Mutating a helical minibinder against a Sel1 repeat family protein

The binder covers a mostly helical surface of its target, a Sel1 repeat family protein, where a tryptophan and several aliphatic side chains lie among arginines. The binder has 68 residues and lays two helices across this patch.

Target sequence: MKFRSVSNPVTSTSHGVTPPKRISMRVAEWLLDSPRLGDSPSVKHLAGRLLKQPAREGVVAAQSRLGQLMCRECGNARDRRIGQDLLRQAARAGDDRARRALGEIEG

Starting binder: SELIREMEEEGERIAEPPVEGIDRIKKIAEKMSGKNRKKVEKVIEKMEDRLVKNLMKFQIKLDELEAQ

Here is the predicted structure of the unmutated complex.
């Protein structure tokens, strides 16, 4: 699994040496931070879907943001547990927001 | 499969400028007042809604390709 997602970016970007950062992360943050759009359930679902791939690839900020979203918007124990696991991964990587979110849940 | 990956990468590059453009137009609208500001704000809302709709279509298509 990991080799497929990594090997694809080896080839080219139109902007030179460094592959572009995942636009899905930037767009997801823009959606969630919007005062008008960010409260919409459809927009929250879209943002969560955009964050799944970066979180699978180990992007710590995506793990933190997706984990928080799943814990806050969960309607079931499964989604809450998945969100907590993502927050633990991000906290182990040094993300302060994930650590604080876990403290609120566990405290 | 190679062409699908190139399409996904190009789609991601195309999606970023509309976000930046909307934010710039919002900053211009903040300097306006009265009825003209209200008209521009309604256009901005339509632009935002269109972008969200297009992103949802793009994401659904990616999910379908990954399921294959």
């Amino acid at each position: 699994m990991k080799f497929r997602s990594v090997s694809n970016p080896v080839t080219s970007t139109s902007h030179g040496v460094t592959p572009p950062k995942r636009i899905s992360m930037r767009v997801a943050e823009w959606l969630l931070d919007s005062p008008r759009l960010g409260d919409s359930p459809s927009v929250k679902h879209l943002a969560g879907r955009l964050l799944k791939q970066p979180a699978r690839e180990g992007v710590v900020a995506a793990q933190s943001r997706l984990g928080q979203l799943m814990c806050r918007e969960c309607g079931n124990a499964r989604d809450r547990r998945i969100g907590q696991d993502l927050l633990r991964q991000a906290a182990r990587a040094g993300d302060d927001r994930a650590r604080r979110a876990l403290g609120e849940i566990e405290g | 499969s190679e062409l699908i990956r190139e399409m996904e990468e190009e789609g991601e590059r195309i999606a970023e400028p509309p976000v930046e453009g909307i934010d710039r137009i919002k900053k211009i609208a903040e300097k306006m007042s009265g009825k003209n500001r209200k008209k521009v704000e309604k256009v901005i809302e339509k632009m935002e809604d269109r972008l969200v709709k297009n992103l949802m279509k793009f994401q659904i298509k990616l999910d379908e390709l990954e399921a294959q």

Every structure and binding verdict here comes from computation, with nothing measured. Each mutant is built on the template, meaning the best design so far, and compared with it. Mutated residues are always the binder's, and the residues they contact are the target's.

1. In helix 1, p.Glu9Gln changes a residue with no steady target contact, and p.Ile22His one resting on target Trp30. The pair is predicted to make a poorer binder. His22 still meets the indole and adds a hydrogen bond, while Gln9 stays uninvolved. A polar ring may suit Trp30 less well, though the two effects cannot be separated.

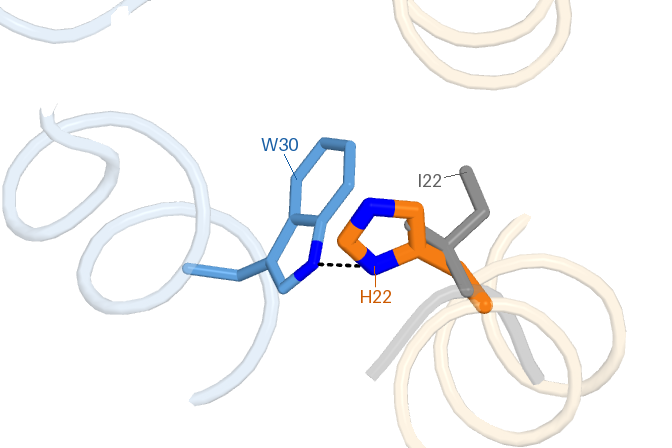
p.Ile22His beside target Trp30, with the old binder laid onto the new pose, the old side chain gray, the new one orange and the target blue. The close-ups each come from a single predicted structure, whose polar contacts are dashed; the text follows the consensus of the predictions, so the two can differ.

2. In helix 2, p.Gln59Phe replaces a glutamine that only grazes target Leu46, Arg49 and Leu50. For predicted binding, it is beneficial, and this mutant becomes the template. Phe59 settles against Arg49 and Leu50 as the pose shifts and binder Met56 leaves Ser42. The ring probably covers the leucine and the arginine's aliphatic stem better than an amide can.

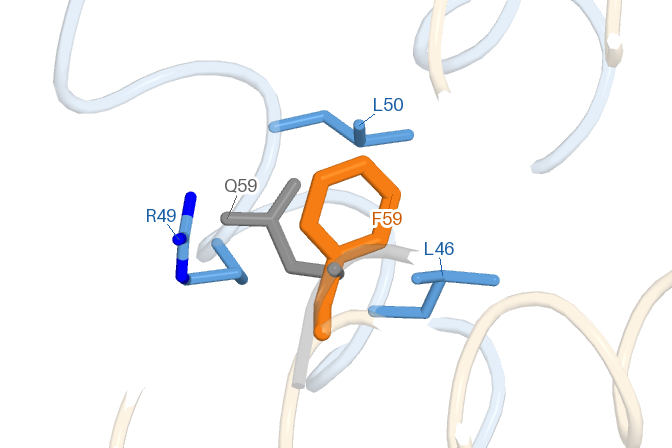
p.Gln59Phe with target Leu46, Arg49 and Leu50.

3. The mutation p.Ile22Val trims one carbon from a side chain lying on target Trp30. Predicted affinity is compromised. Val22 still reaches Trp30, and binder Met56 regains Ser42 in a shifted pose, but valine presumably covers the indole less fully.

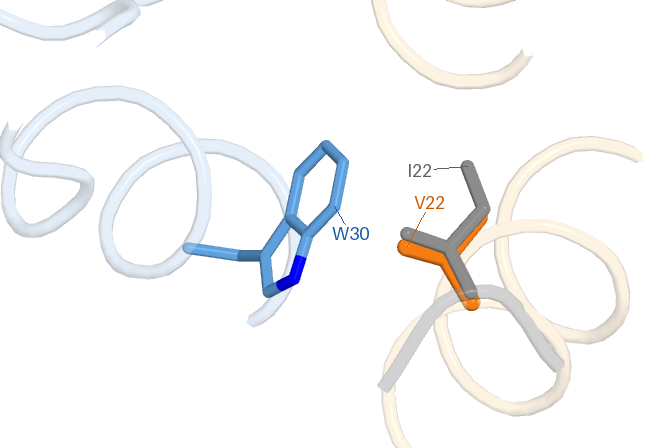
p.Ile22Val beside target Trp30.

4. Here p.Glu8Asp shortens an acid paired with target Arg49, and p.Phe59Tyr adds a hydroxyl to the ring on Arg49 and Leu50. Together they would seem to leave computed affinity lower. The pose shifts, yet both residues keep their partners, so the contacts do not explain the loss.

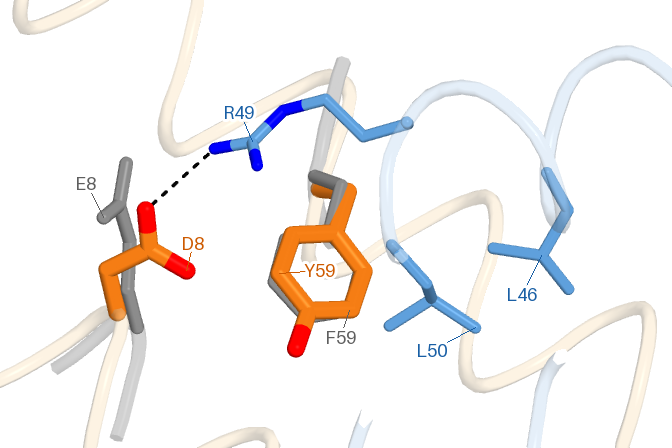
p.Phe59Tyr and p.Glu8Asp with target Leu46, Arg49 and Leu50.

5. Both p.Val19Ile and p.Ile22Asp alter helix 1 residues that rest on target Trp30. This mutant is predicted to perform far worse than the template. It cannot be placed reliably on the target. A charge against the indole is the likelier culprit, although neither mutation is tested alone.

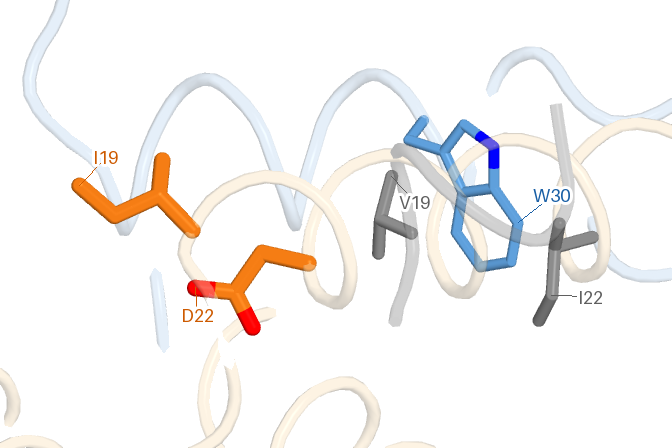
p.Val19Ile and p.Ile22Asp near target Trp30, laid onto the template's pose.

6. With p.Val19Tyr, a side chain on target Trp30 grows, while p.Asp63Glu lengthens an acid bridged to Arg49. Engagement is expected to be impaired. In a shifted pose, Tyr19 spreads over Ile23, Arg26, Val27 and Trp30, and Glu63 trades Arg49 for a hydrogen bond to His45. The extra packing may not repay the lost salt bridge, or the tyrosine may crowd the site.

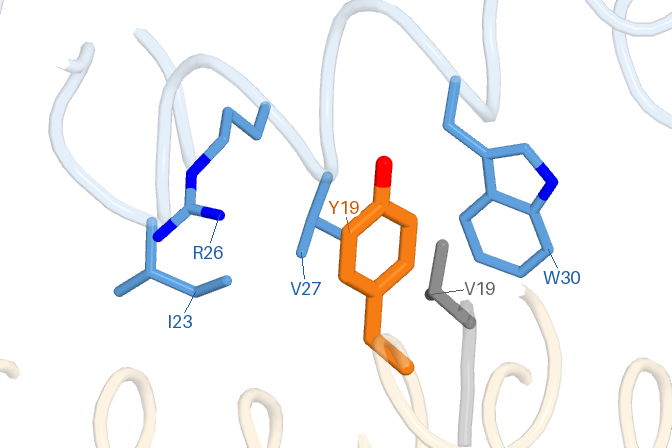
p.Val19Tyr among target Ile23, Arg26, Val27 and Trp30.

7. Now p.Glu8Asp comes alone, at the helix 1 salt bridge to target Arg49. The prediction is a poorer binder. The bridge survives, the pose shifts and binder Phe59 picks up Leu46. The shorter acid perhaps reaches Arg49 with less favorable geometry, which could also contribute to mutant 4.

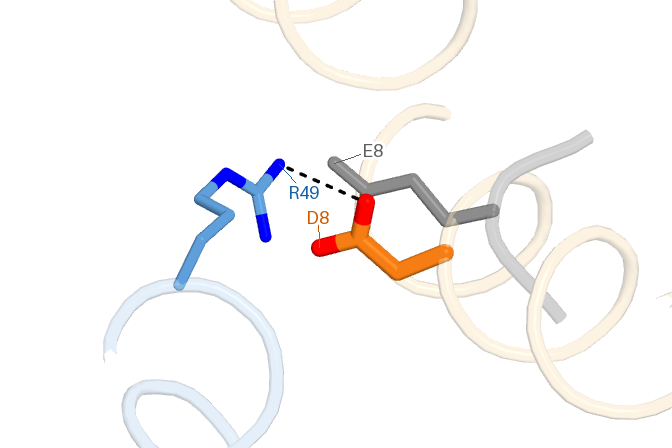
p.Glu8Asp beside target Arg49.

8. The mutation p.Glu12Lys reverses a charge against target Ser24, and p.Glu48Asp shortens a helix 2 residue that lies on Trp30 and Leu37 while pairing with Arg36. For modelled binding, the combination is severely detrimental. No dependable pose emerges. Lysine may be repelled by this arginine-rich surface, and aspartate may fall short of its partners.

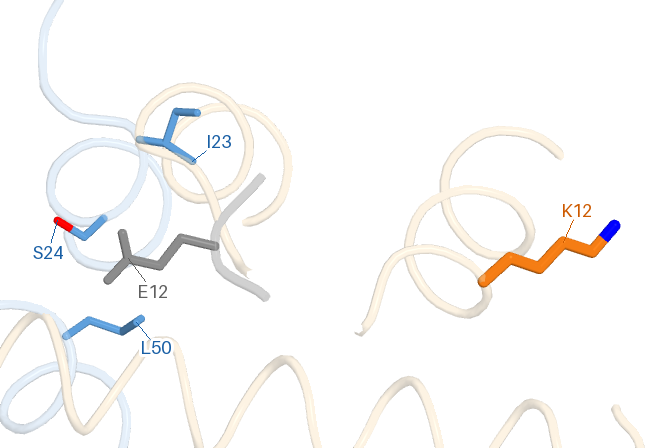
p.Glu12Lys near target Ile23, Ser24 and Leu50, laid onto the template's pose.

9. In helix 2, p.Leu55Pro replaces a residue on target Leu46, and p.Met56Glu one on His45 and Leu46. Computed affinity is badly compromised. The binder's placement becomes uncertain. Proline probably disrupts the helix, while glutamate brings charge to a nonpolar contact.

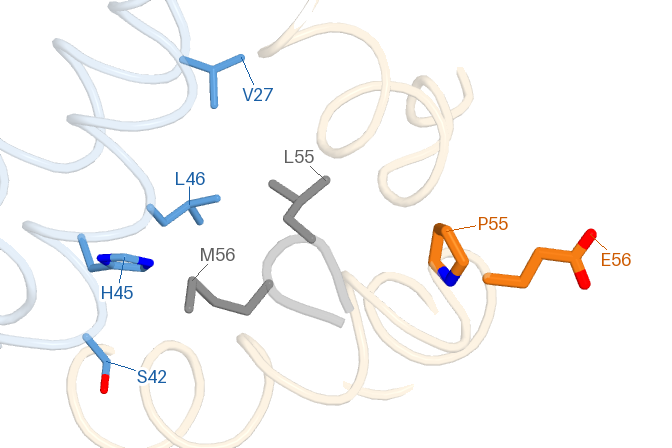
p.Met56Glu and p.Leu55Pro near target Val27, Ser42, His45 and Leu46, laid onto the template's pose.

10. Here p.Glu12Asp shortens the residue on target Ser24, and p.Asp23Ser replaces a hydrogen-bond partner of Trp30. Predicted affinity would seem to end up lower. Asp12 keeps Ser24 in a shifted pose, but Ser23 hardly reaches Trp30, making the missing hydrogen bond a plausible cause.

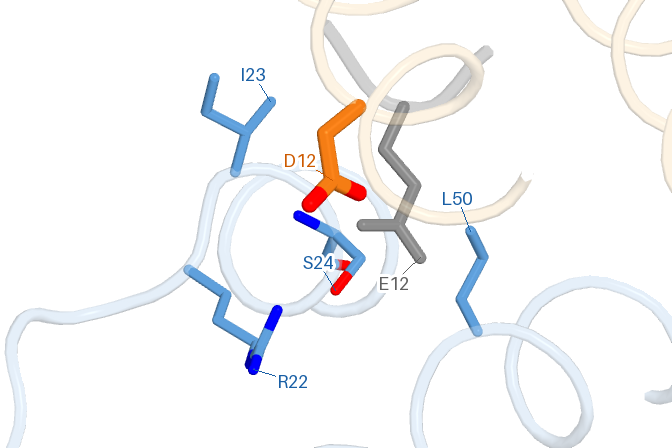
p.Glu12Asp with target Arg22, Ile23, Ser24 and Leu50.

11. With p.Ile22Lys, a long, charged side chain replaces the isoleucine on target Trp30. The mutant is expected to perform far worse than the template. No convincing complex forms in the model. Taken with the histidine, valine and aspartate mutants, this suggests that position 22 needs enough nonpolar bulk and tolerates charge badly.

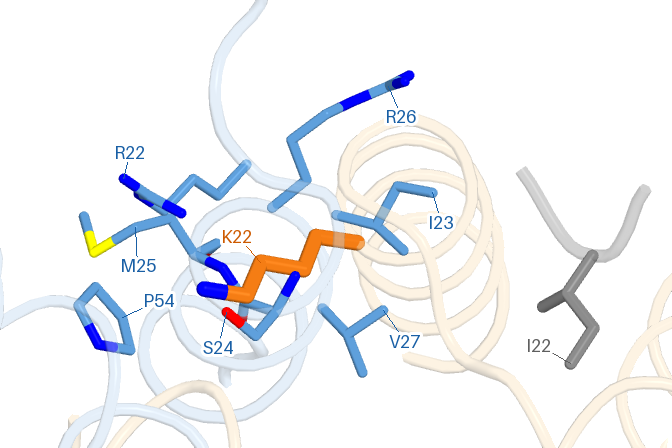
p.Ile22Lys laid onto the template's pose, with target Arg22 through Val27 and Pro54.

12. The mutation p.Glu16Asn removes an acid that touches target Ile23 and pairs with Arg26, while p.Glu48Asp again shortens the partner of Trp30, Arg36 and Leu37. Engagement is predicted to be greatly impaired. There is no trustworthy pose to inspect. Two salt bridges are at risk, and the mutation shared with mutant 8 casts suspicion on Asp48 without isolating it.

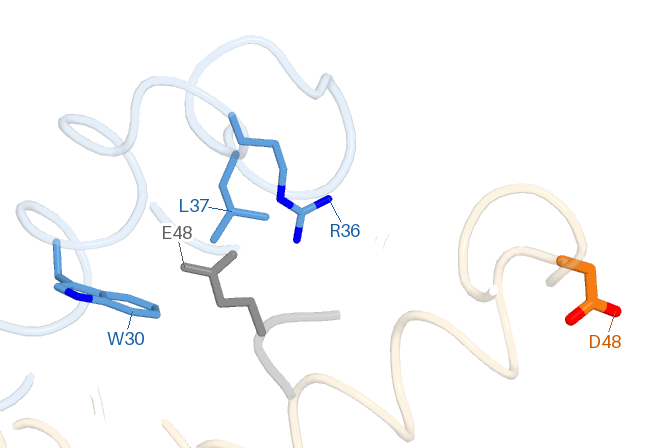
p.Glu48Asp near target Trp30, Arg36 and Leu37, laid onto the template's pose.

13. Both p.Glu48Val and p.Leu51Ile replace residues on target Trp30, with Glu48 also holding Arg36 and Leu37. They are predicted to make a much poorer binder. Both new side chains lie on Leu46 instead. Losing the salt bridge may release this region, and β-branched residues are also less comfortable in a helix.

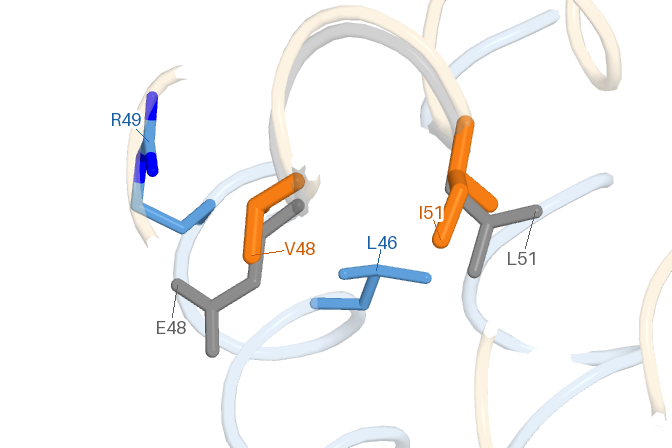
p.Glu48Val and p.Leu51Ile with target Leu46 and Arg49, the old binder laid onto the new pose.

14. Aromatic rings enter through p.Leu51Tyr, at a contact with target Trp30, and p.Asp63Phe, at a salt bridge to Arg49. For predicted binding, they are strongly detrimental. The pose is unresolved, but phenylalanine cannot keep the salt bridge, and tyrosine may crowd Trp30.

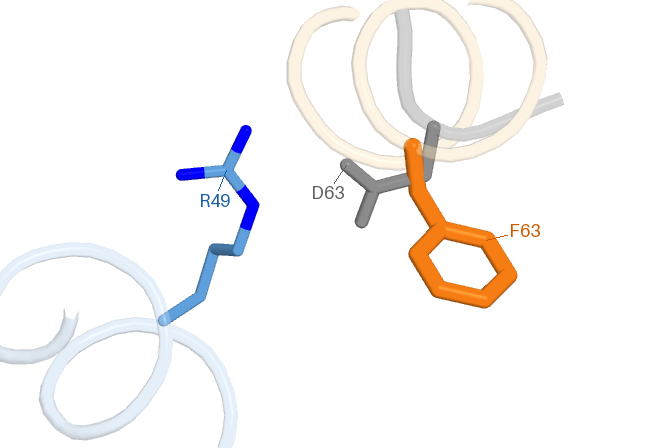
p.Asp63Phe near target Arg49, laid onto the template's pose.

15. The mutations p.Glu10Ile and p.Ile60Gln change one residue in each helix, neither in steady contact with the target. Predicted affinity is improved, and both pass into the template. Neither new residue engages the target, although the pose shifts and binder Met56 recovers Ser42. The contacts offer no clear explanation, so the effect may be indirect.

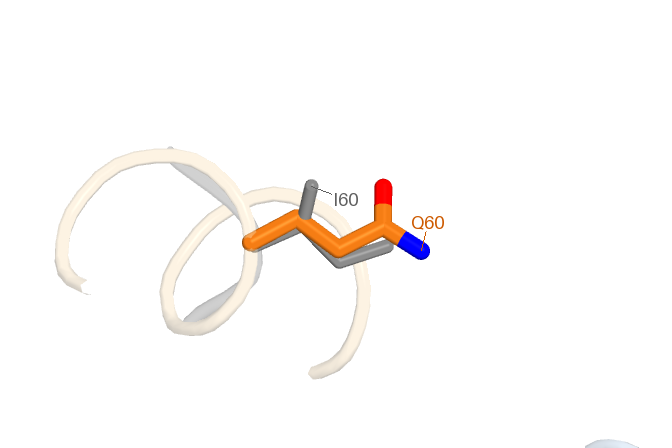
p.Ile60Gln, with no target residue close enough to draw.

16. Here p.Glu45Arg reverses the charge of a residue that meets target Arg36 through packing and a backbone hydrogen bond, and p.Leu51Phe enlarges a residue on Trp30. They would seem to leave modelled affinity lower. All those contacts persist. Repulsion between the arginines could be responsible, as could a poorer fit of the ring.

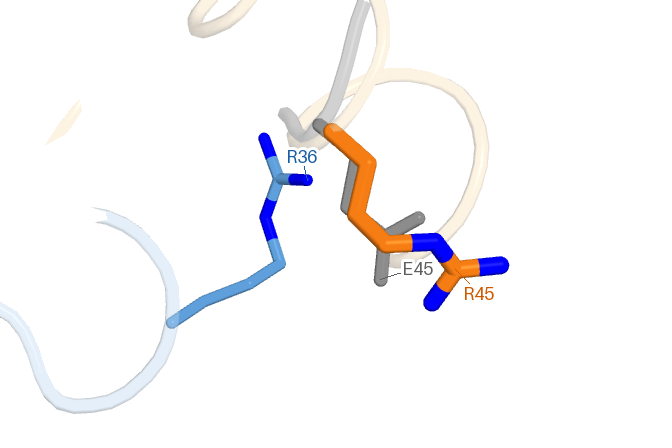
p.Glu45Arg beside target Arg36.

17. With p.Val52Thr, a hydroxyl replaces a methyl in a side chain touching target Leu37 and Val43. The mutant is predicted to perform about on par with the template, which is retained. Thr52 only brushes Leu31, Leu37, Val43 and Leu46. Binder Glu20 gains a salt bridge to Arg26 and Met56 reaches Val43, perhaps offsetting the looser packing.

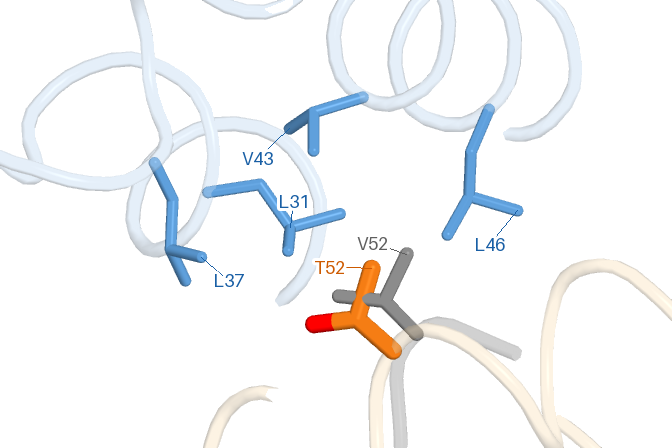
p.Val52Thr among target Leu31, Leu37, Val43 and Leu46.

18. The mutation p.Glu12Leu makes the residue on target Ser24 nonpolar, and p.Leu55Met lengthens one on Leu46. Engagement is expected to be enhanced, and this mutant becomes the template. Leu12 covers Ile23 as well as Ser24, and Met55 spans Val27 and Leu46. Some packing is lost elsewhere, but broader hydrophobic coverage here probably outweighs it, with either mutation possibly responsible.

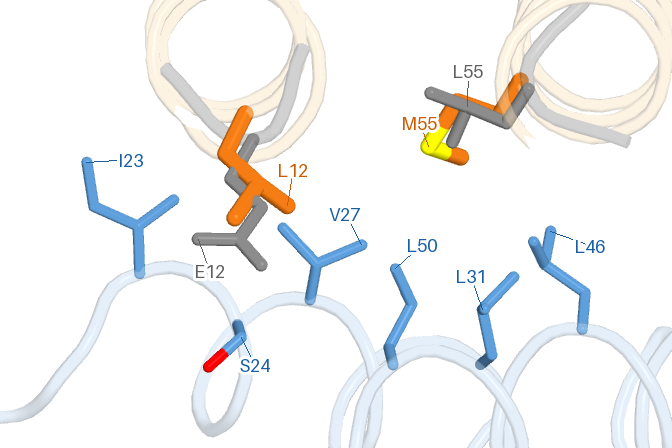
p.Glu12Leu and p.Leu55Met with target Ile23, Ser24, Val27, Leu31, Leu46 and Leu50.

19. Here p.Glu20Met replaces an acid paired with target Arg26, and p.Glu48Leu the acid on Trp30, Arg36 and Leu37. The prediction is a far poorer binder. It adopts a different pose, with Met20 making no steady contact and Leu48 on His45 and Leu46. The two salt bridges probably help set the binder's position.

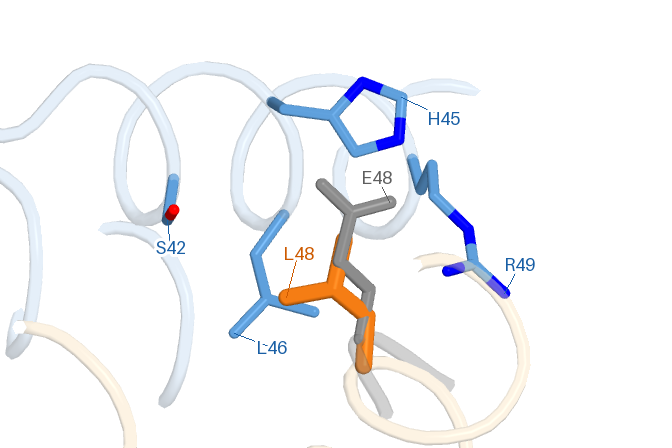
p.Glu48Leu with target Ser42, His45, Leu46 and Arg49, the old binder laid onto the new pose.

The best of the series is mutant 18, predicted to bind far better than the start, with a confidently modelled interface. It carries p.Glu10Ile, p.Glu12Leu, p.Leu55Met, p.Gln59Phe and p.Ile60Gln.

Final binder: SELIREMEEIGLRIAEPPVEGIDRIKKIAEKMSGKNRKKVEKVIEKMEDRLVKNMMKFFQKLDELEAQ

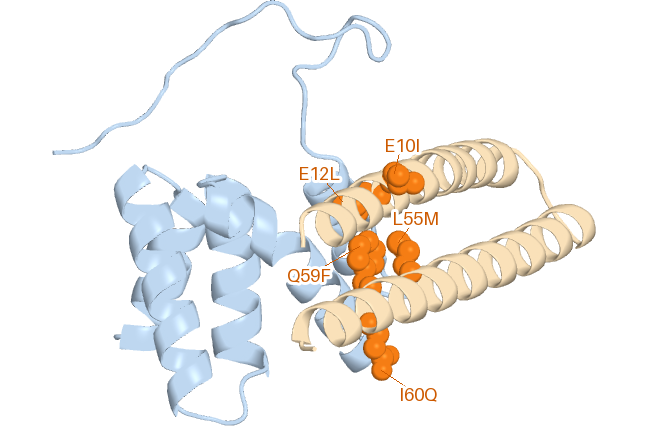
The final complex, with the target pale blue, the binder pale orange and side chains that differ from the start as orange spheres.

The predictions favor a nonpolar center bordered by acids. Around target Trp30, they prefer the binder's aliphatic Val19, Ile22 and Leu51, with Asp23 supplying a hydrogen bond. Binder Phe59 suits target Arg49 and Leu50, while Leu12, Met55 and Met56 cover the neighboring hydrophobic surface. The target's arginines each take a pair of binder acids: Glu16 and Glu20 for Arg26, Glu48 and Asp49 for Arg36, and Glu8 and Asp63 for Arg49.

Single mutations support Phe59 and argue against shortening Glu8 or making position 22 smaller or positively charged. Paired mutations argue, less directly, against aromatic rings at 19 and 51, proline or charge at 55 and 56, and especially replacing Glu48, since every mutant lacking it is predicted to bind far worse.